Researcher: The binder covers a patch of strands, a neighbouring loop and the end of a helix on a HicA-family addiction module toxin from the Parcubacteria group.

The target sequence is: MSIVPLLRSAQLIKALLGAGFRIIKQSGSHVRLRHVLDSTRQTTVPIHNFPIPRWLLHAILKQTKISLKELLKLLGKK

The starting antibody Fv is: VH: QVQLQESGAEVMKPGASVKISCKATGYTFKNSVDEWVKQRPGHGLEWIGEIEHGNGETYYNEKFKGKATFTADTSSNTAYMQLSSLTSEDSAVYYCARPAKGKIYWGQGTTLTVSS VL: DIELTQSPATLSVTPGDSVSLSCRASQSIGSLFHWYQQKSHESPRLLIKYATTRLSGIPSRFSGSGSGTDFTLSINSVETEDFGMYFCQQLLLIPGTFGGGTKLEIK

Predicted starting complex, target first:
């Protein structure tokens, strides 16, 4: 059973870029990303100096339609 | 199945304005995005900007701010681009495009000729 | 803006030749990069998404490689239907800039 990782905003944004999302807007402390070939897949990632809460990570994965397995691959659990 | 139909070719005088439409059929989605691209011979393709149909948010290439204005009518699944203060530099083929379903759907292109 | 430089501007070949088209980005864009084909009097067509992934229906003689700043579109054994313009595009940042294009023409 995979455990949802603790991620900082930079790690999550990098994973989203690797999943085909682009940055479309940065307003203050938030980054909005949208998938380049599916506009229904979009999210906003807050930028803080603490890890993203797990409930927020789950919401972002739902909004982006990224599975936990896919996320772990993107994070280079290589 | 999904088709983007642009409005027809236009011949305009310098200083005028023109409005190009892009209607999608076979696909309706509240979060769809319509992108606009300019193509002149010898200049390749230039991204003009985009509009999100659901919320009306627009993003422009700085080069085209003040030149292009996007609107959308979500109920008719149609996006519009208005070009103002036309000059000969605006003579081009203009495409609309929509990324969806892992692909990009393109309009047939609208030829704009601005001549004095 | 991120600039894309395509080379060569024109590539003259005989059907059956194998060719490579180059596109270089002014800064790293990872794999947020597309290749397009445009035949005369037609709209562009997406060939390769994310630098390396061929779209459904695109012949296997087309392949994309590269990441970061240097990208290549390869065509093994060019067919007569392949002649036309090829454009690259970066998707990392707005505006989503295109390269200047490479014309693939019959020798």
């Amino acid at each position: 059973m995979s455990i949802v990782p603790l991620l900082r905003s930079a790690q999550l944004i990098k994973a989203l870029l690797g999943a085909g999302f682009r940055i479309i807007k940065q307003s203050g402390s938030h980054v909005r990303l949208r998938h380049v070939l599916d506009s229904t897949r979009q999210t906003t990632v807050p930028i803080h100096n603490f890890p993203i809460p797990r409930w927020l990570l789950h919401a972002i994965l739902k909004q982006t339609k990224i599975s936990l397995k896919e996320l772990l691959k993107l994070l280079g659990k290589k | 199945q999904v088709q983007l139909q642009e409005s027809g070719a236009e011949v305009m005088k310098p200083g005028a304005s023109v409005k190009i439409s892009c209607k999608a059929t076979g696909y309706t989605f509240k979060n769809s995005v319509d992108e606009w691209v300019k193509q002149r011979p010898g200049h390749g393709l230039e991204w003009i900007g985009e509009i999100e149909h659901g919320n009306g948010e627009t993003y422009y290439n700085e080069k085209f701010k003040g030149k292009a204005t996007f609107t959308a009518d979500t109920s008719s699944n149609t996006a519009y681009m208005q070009l103002s203060s036309l000059t000969s530099e605006d003579s081009a083929v203009y495409y609309c495009a929509r990324p969806a379903k892992g692909k990009i759907y393109w309009g047939q292109g609208t030829t704009l000729t601005v001549s004095s | 803006d991120i600039e894309l430089t395509q080379s060569p501007a024109t590539l003259s070949v005989t059907p059956g030749d194998s060719v490579s088209l180059s596109c270089r980005a002014s800064q790293s864009i990872g794999s947020l990069f597309h290749w397009y084909q445009q035949k005369s009097h037609e709209s562009p067509r997406l060939l390769i998404k994310y630098a390396t992934t061929r779209l459904s229906g695109i012949p296997s003689r087309f392949s994309g490689s590269g990441s970061g700043t240097d990208f290549t579109l390869s065509i093994n054994s060019v067919e007569t239907e392949d002649f036309g313009m090829y454009f690259c595009q970066q998707l990392l940042l707005i505006p989503g800039t295109f390269g200047g294009g490479t014309k693939l023409e019959i020798k």

What meets what?

Modeller: All structures and outcomes here are computed, and none has been tested by experiment. Numbering is sequential along each chain; HC and LC mark the antibody's heavy and light chains, and unmarked residues are the target's. HC CDR-H2 faces Arg32 and Arg34, CDR-H3 meets the loop at Leu37, and the LC covers Val36 and the stretch from Leu17 to Ile24.

Researcher: HC Gly102 makes a backbone-to-backbone hydrogen bond with Leu37. What does HC Gly102→Tyr do?

Modeller: The mutant comes out far behind the starting design in the prediction. No reliable pose emerges, so I can only infer that the loop needs glycine's flexibility or lacks room for a ring.

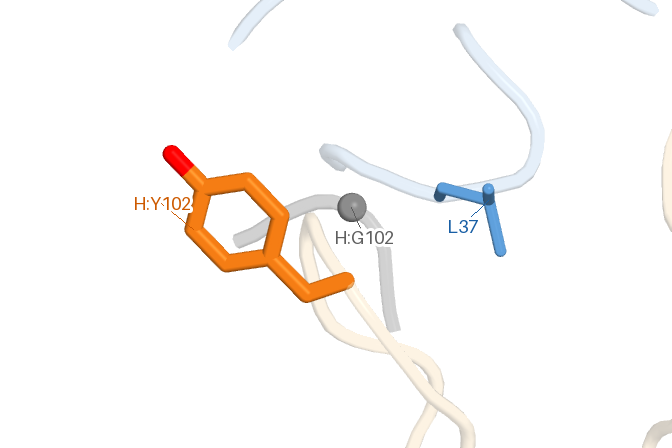
HC Gly102→Tyr beside Leu37, with the old side chain gray, the new one orange and target residues blue. The close-ups each come from a single predicted structure, whose polar contacts are dashed; the text follows the consensus of the predictions, so the two can differ.

Researcher: HC Glu57 forms a salt bridge with Arg32. What about HC Glu57→His?

Modeller: Predicted affinity is about unchanged, and the starting design remains the current lead. Histidine only grazes Arg32, while LC Leu92 and LC Leu93 pick up contacts with Ile23. The bridge may be dispensable, or those gains may offset it.

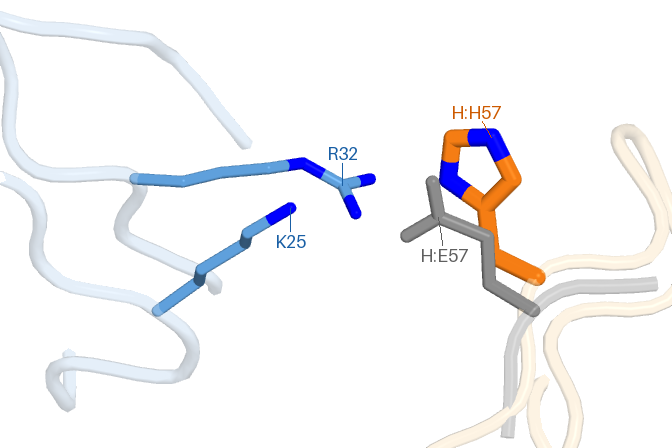
HC Glu57→His with Lys25 and Arg32.

Researcher: LC Leu91 rests against Val36, and its backbone hydrogen-bonds to Arg22. How does LC Leu91→Val fare?

Modeller: It scores above the starting design and becomes the current lead. Valine keeps both contacts. LC Leu92 gains a backbone hydrogen bond with Ile23, LC Leu93 packs there too, and LC Tyr50 switches its hydrogen bond from His35 to the Gly20 backbone. A shorter side chain may let CDR-L3 settle closer, though the Ile23 contacts also appeared in the previous mutant without a net gain.

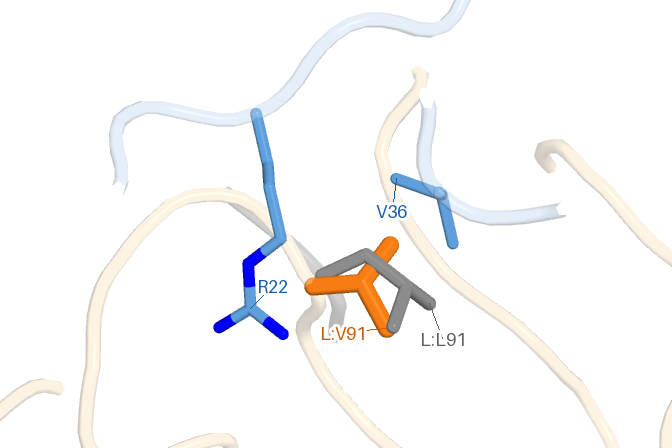
LC Leu91→Val with Arg22 and Val36.

Researcher: In that lead, HC Tyr59 lies against Ile24 and Lys25 and hydrogen-bonds to Arg32. And HC Tyr59→Glu?

Modeller: Predicted affinity falls sharply, and the complex cannot be placed with confidence. Glutamate might seem suited to these basic neighbours, but it probably cannot replace the ring's broad nonpolar surface.

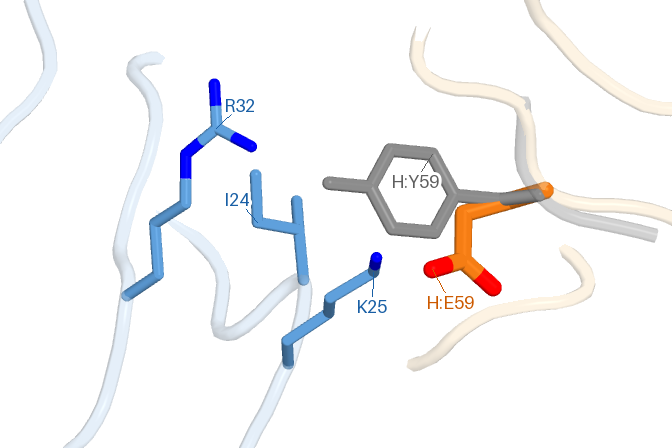
HC Tyr59→Glu with Ile24, Lys25 and Arg32.

Researcher: LC Tyr50 covers Gly20, Val36 and Leu37, besides bonding to the Gly20 backbone. What happens with LC Tyr50→Asn?

Modeller: It is predicted to bind much more weakly. Asparagine hardly reaches Val36, and LC Val91 and LC Leu93 lose their backbone bonds to Arg22. New contacts elsewhere, including a bridge from HC Glu50 to Arg22, do not compensate. Asparagine is probably too short to span this patch.

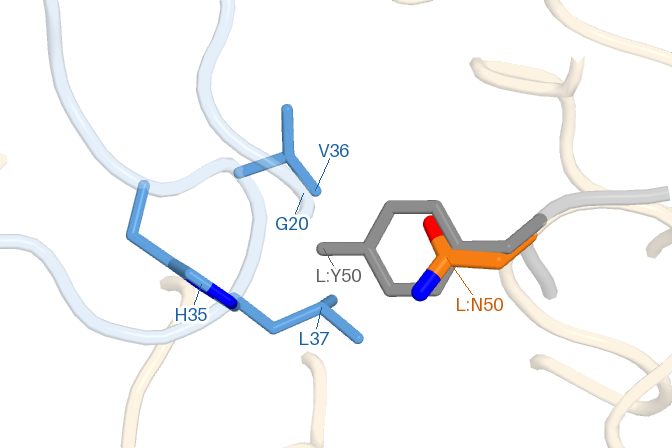
LC Tyr50→Asn with Gly20, His35, Val36 and Leu37.

Researcher: LC Val91 touches Val36 and bonds to Arg22 through its backbone. What about LC Val91→Ile?

Modeller: This scores far below the current lead, with no dependable pose. Size alone cannot explain it, since leucine fits. Isoleucine's combination of early branching and an extra carbon may crowd the site.

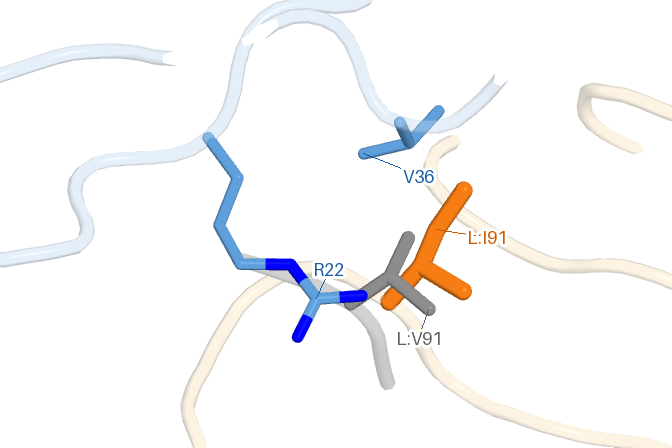
LC Val91→Ile with Arg22 and Val36.

Researcher: LC Leu93 packs against Ile23, with a backbone hydrogen bond to Arg22. How does LC Leu93→Ala compare?

Modeller: It comes out behind in the prediction. Alanine barely meets Arg22, and the backbone bonds from LC Val91 to Arg22 and LC Leu92 to Ile23 disappear. Leucine's bulk seems to hold the whole loop against the strand.

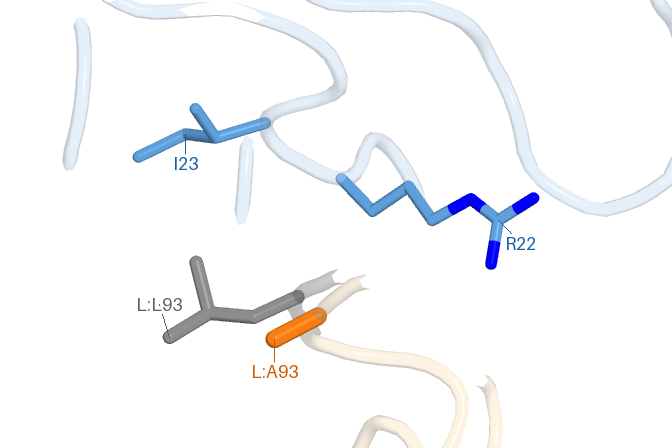
LC Leu93→Ala with Arg22 and Ile23.

Researcher: Back at LC Tyr50, which lies over Gly20, Val36 and Leu37, what does LC Tyr50→Arg do?

Modeller: The prediction puts it level with the current lead, so tyrosine stays. Arginine packs along Ala19, Gly20 and Val36 and hydrogen-bonds to the Gly18 backbone. Taken with asparagine, this suggests that reach matters more than an aromatic ring.

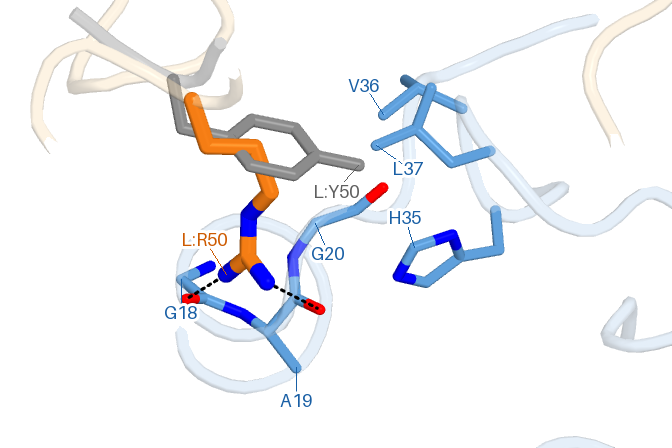
LC Tyr50→Arg with Gly18, Ala19, Gly20, His35, Val36 and Leu37.

Researcher: HC Glu52 makes salt bridges with Arg32 and Arg34. What about HC Glu52→Arg?

Modeller: Predicted affinity rises greatly, making this the current lead. Although arginine sits near the like charges of Arg32 and Arg34, it reaches the Ser39 backbone with a hydrogen bond and packs against Gln42. HC Phe29 and HC Asn31 now touch Thr40, and HC Val33 replaces HC Asn31 in bonding to Ser39. This fuller grip on the loop apparently outweighs the repulsion, the lost bridges and the loss of HC Tyr59's bond to Arg32.

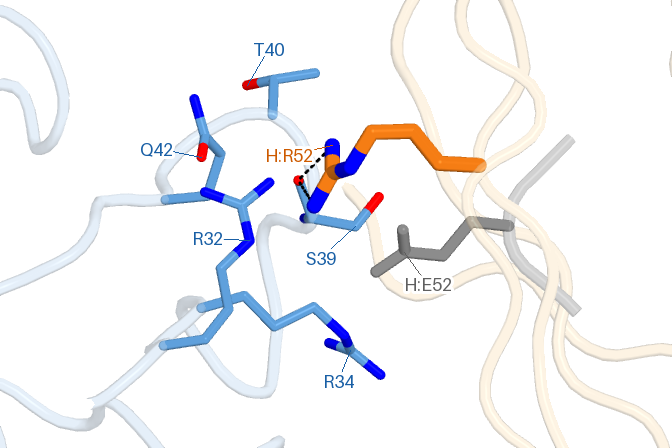
HC Glu52→Arg with Arg32, Arg34, Ser39, Thr40 and Gln42.

Researcher: LC His34 sits against Val36 and Leu37. How does LC His34→Phe do?

Modeller: The mutant is predicted to bind more tightly and takes over as the current lead. Phenylalanine touches the same residues, and its nonpolar ring probably suits them better. HC Pro99 gains packing on Ser39, although hydrogen bonds from HC Lys101 to Leu37 and LC Tyr50 to Gly20 are lost.

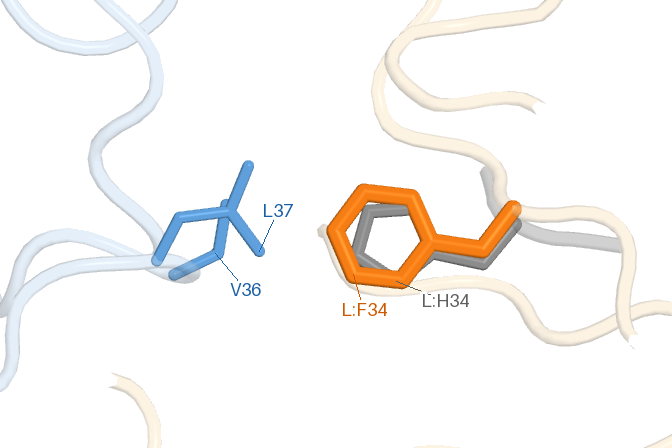
LC His34→Phe with Val36 and Leu37.

Researcher: HC Arg52 contacts Ser39 and Gln42, close to Arg32 and Arg34. With LC Phe34 in place, what does the reversal HC Arg52→Glu give?

Modeller: Predicted affinity falls, so arginine stays. The bridges to Arg32 and Arg34 return, but HC Asn31 leaves Thr40, HC Val33 loses its bond to Ser39, and HC Glu35 loses a bridge to Arg22. Again, holding the loop seems worth more than matching charges at this position.

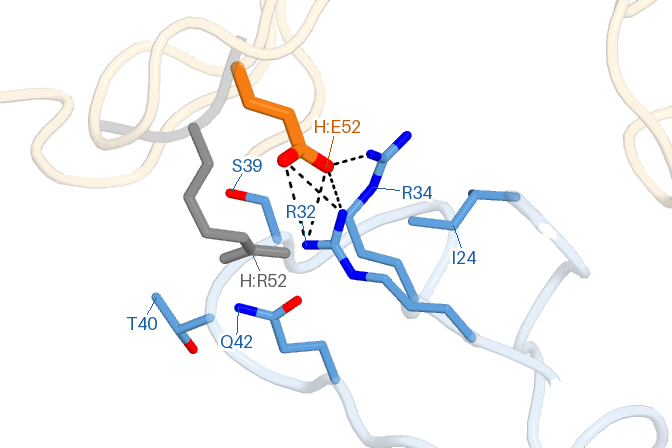
HC Arg52→Glu with Ile24, Arg32, Arg34, Ser39, Thr40 and Gln42.

Researcher: HC Ile104 leans on Leu37. What about HC Ile104→Val?

Modeller: The two are about even in the prediction, and isoleucine is kept. Valine only brushes Val36 and Leu37, while HC Lys101 regains its backbone bond with Leu37. The lost packing may be minor, or balanced by that bond.

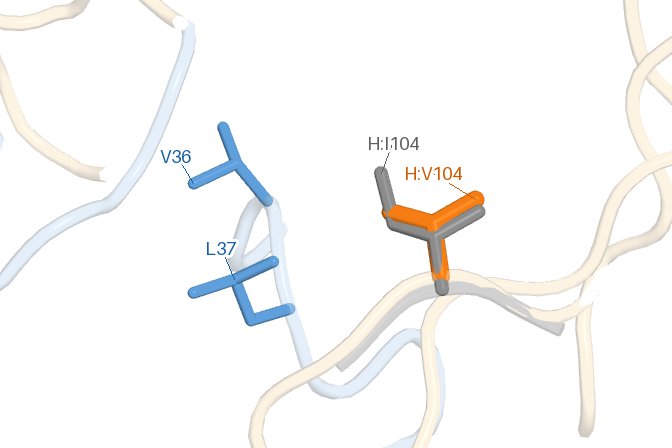
HC Ile104→Val with Val36 and Leu37.

Researcher: LC Leu93 still contacts Arg22 and Ile23. And LC Leu93→Phe?

Modeller: Predicted affinity holds steady, and the lead keeps leucine. Phenylalanine preserves the backbone bond to Arg22 and the packing on Ile23, so either large hydrophobic side chain appears to serve.

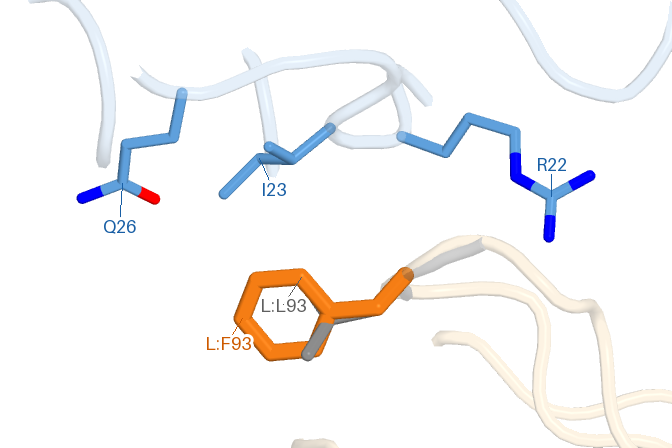
LC Leu93→Phe with Arg22, Ile23 and Gln26.

Researcher: HC Pro99 packs against Leu37 and Ser39, and its backbone hydrogen-bonds with Ser39. What follows from HC Pro99→Phe?

Modeller: It scores far below the current lead. Phenylalanine lies on Val36 and Leu37 but gives up Ser39. Despite some new hydrogen bonds elsewhere, HC Val33 also loses its Ser39 bond, HC Asn31 its Thr40 contact, and HC Glu35 its bridge to Arg34. The large ring probably displaces the target loop that compact, rigid proline accommodates.

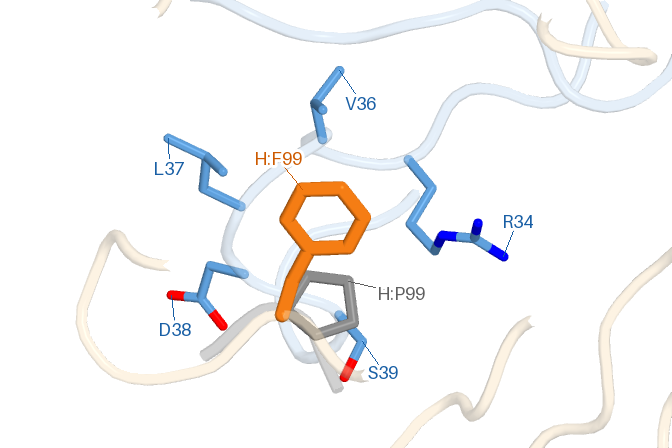
HC Pro99→Phe with Arg34, Val36, Leu37, Asp38 and Ser39.

Researcher: HC Ala100 shares a backbone hydrogen bond with Leu37. How about HC Ala100→Thr?

Modeller: The prediction shows no real difference, so alanine remains. Threonine keeps the bond, and HC Lys101 adds one to Leu37. Because the contact runs through the backbone, a modest side-chain change probably matters little.

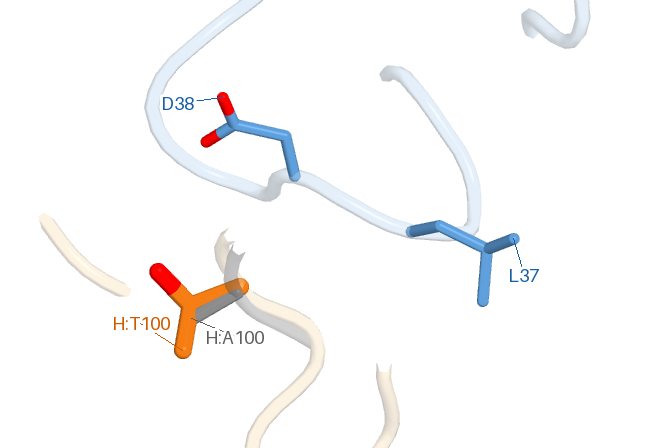
HC Ala100→Thr with Leu37 and Asp38.

Researcher: LC Leu92 touches Leu17 and pairs its backbone with Ile23. What does LC Leu92→Glu do?

Modeller: That mutant is predicted to bind more weakly. Glutamate finds no lasting contact, LC Leu32 shifts from Leu17 towards Arg22 and Val36, and LC Leu93 comes off Ile23. A charged group is probably a poor partner for hydrophobic Leu17.

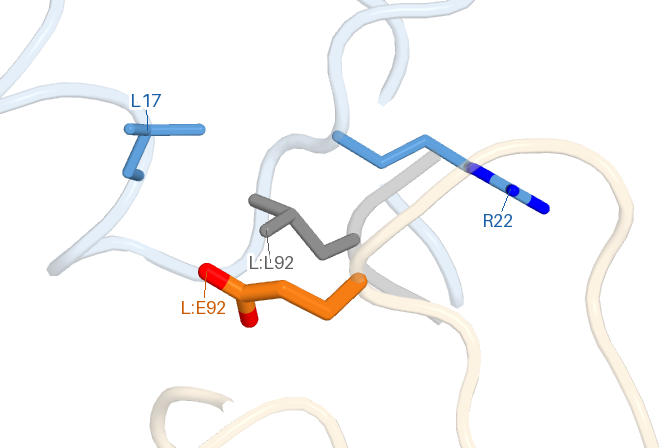
LC Leu92→Glu with Leu17 and Arg22.

Researcher: And LC Leu93→Ser, replacing the leucine that meets Ile23 and bonds to Arg22?

Modeller: It comes out behind the current lead in the prediction. Serine makes only glancing contact with either residue. Like alanine, it seems too small to support the backbone bond, whereas leucine and phenylalanine both maintain it.

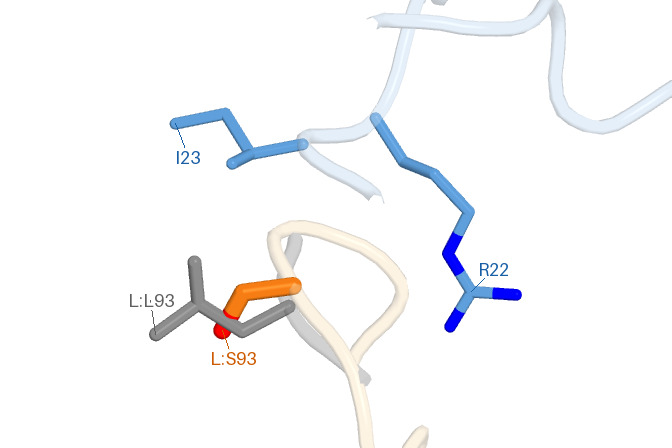
LC Leu93→Ser with Arg22 and Ile23.

Researcher: Which design is best overall?

Modeller: The one carrying LC Leu91→Val, HC Glu52→Arg and LC His34→Phe. It scores far above the starting design, with a confidently predicted interface.

Its sequence is: VH: QVQLQESGAEVMKPGASVKISCKATGYTFKNSVDEWVKQRPGHGLEWIGEIRHGNGETYYNEKFKGKATFTADTSSNTAYMQLSSLTSEDSAVYYCARPAKGKIYWGQGTTLTVSS VL: DIELTQSPATLSVTPGDSVSLSCRASQSIGSLFFWYQQKSHESPRLLIKYATTRLSGIPSRFSGSGSGTDFTLSINSVETEDFGMYFCQQVLLIPGTFGGGTKLEIK

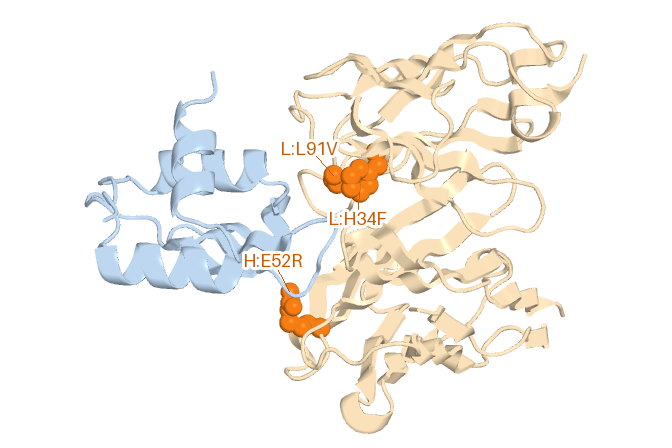
The whole final complex, with the target pale blue, the binder pale orange and side chains that differ from the start as orange spheres.

Researcher: What does this target want from a binder?

Modeller: The predictions favor a close hold on the loop from Val36 to Thr40. That means nonpolar phenylalanine at LC 34, a long side chain such as tyrosine or arginine at LC 50, and proline at HC 99 and glycine at HC 102 making backbone bonds. Arginine at HC 52 is favored for reaching Ser39 and Gln42, while HC Glu35 and HC Glu50 supply salt bridges to the target's arginines.

Along Leu17 and Arg22 to Lys25, they favor valine at LC 91, leucine at LC 92, a large hydrophobic residue at LC 93 and tyrosine at HC 59. HC 57, HC 100 and HC 104 tolerate the substitutions tried.

They argue against bulky rings at HC 99 or HC 102, isoleucine at LC 91, short side chains at LC 50 or LC 93, and glutamate at HC 52, HC 59 or LC 92. Although this surface is rich in basic residues, the predictions do not reward acidic side chains that come at the cost of packing and backbone hydrogen bonds.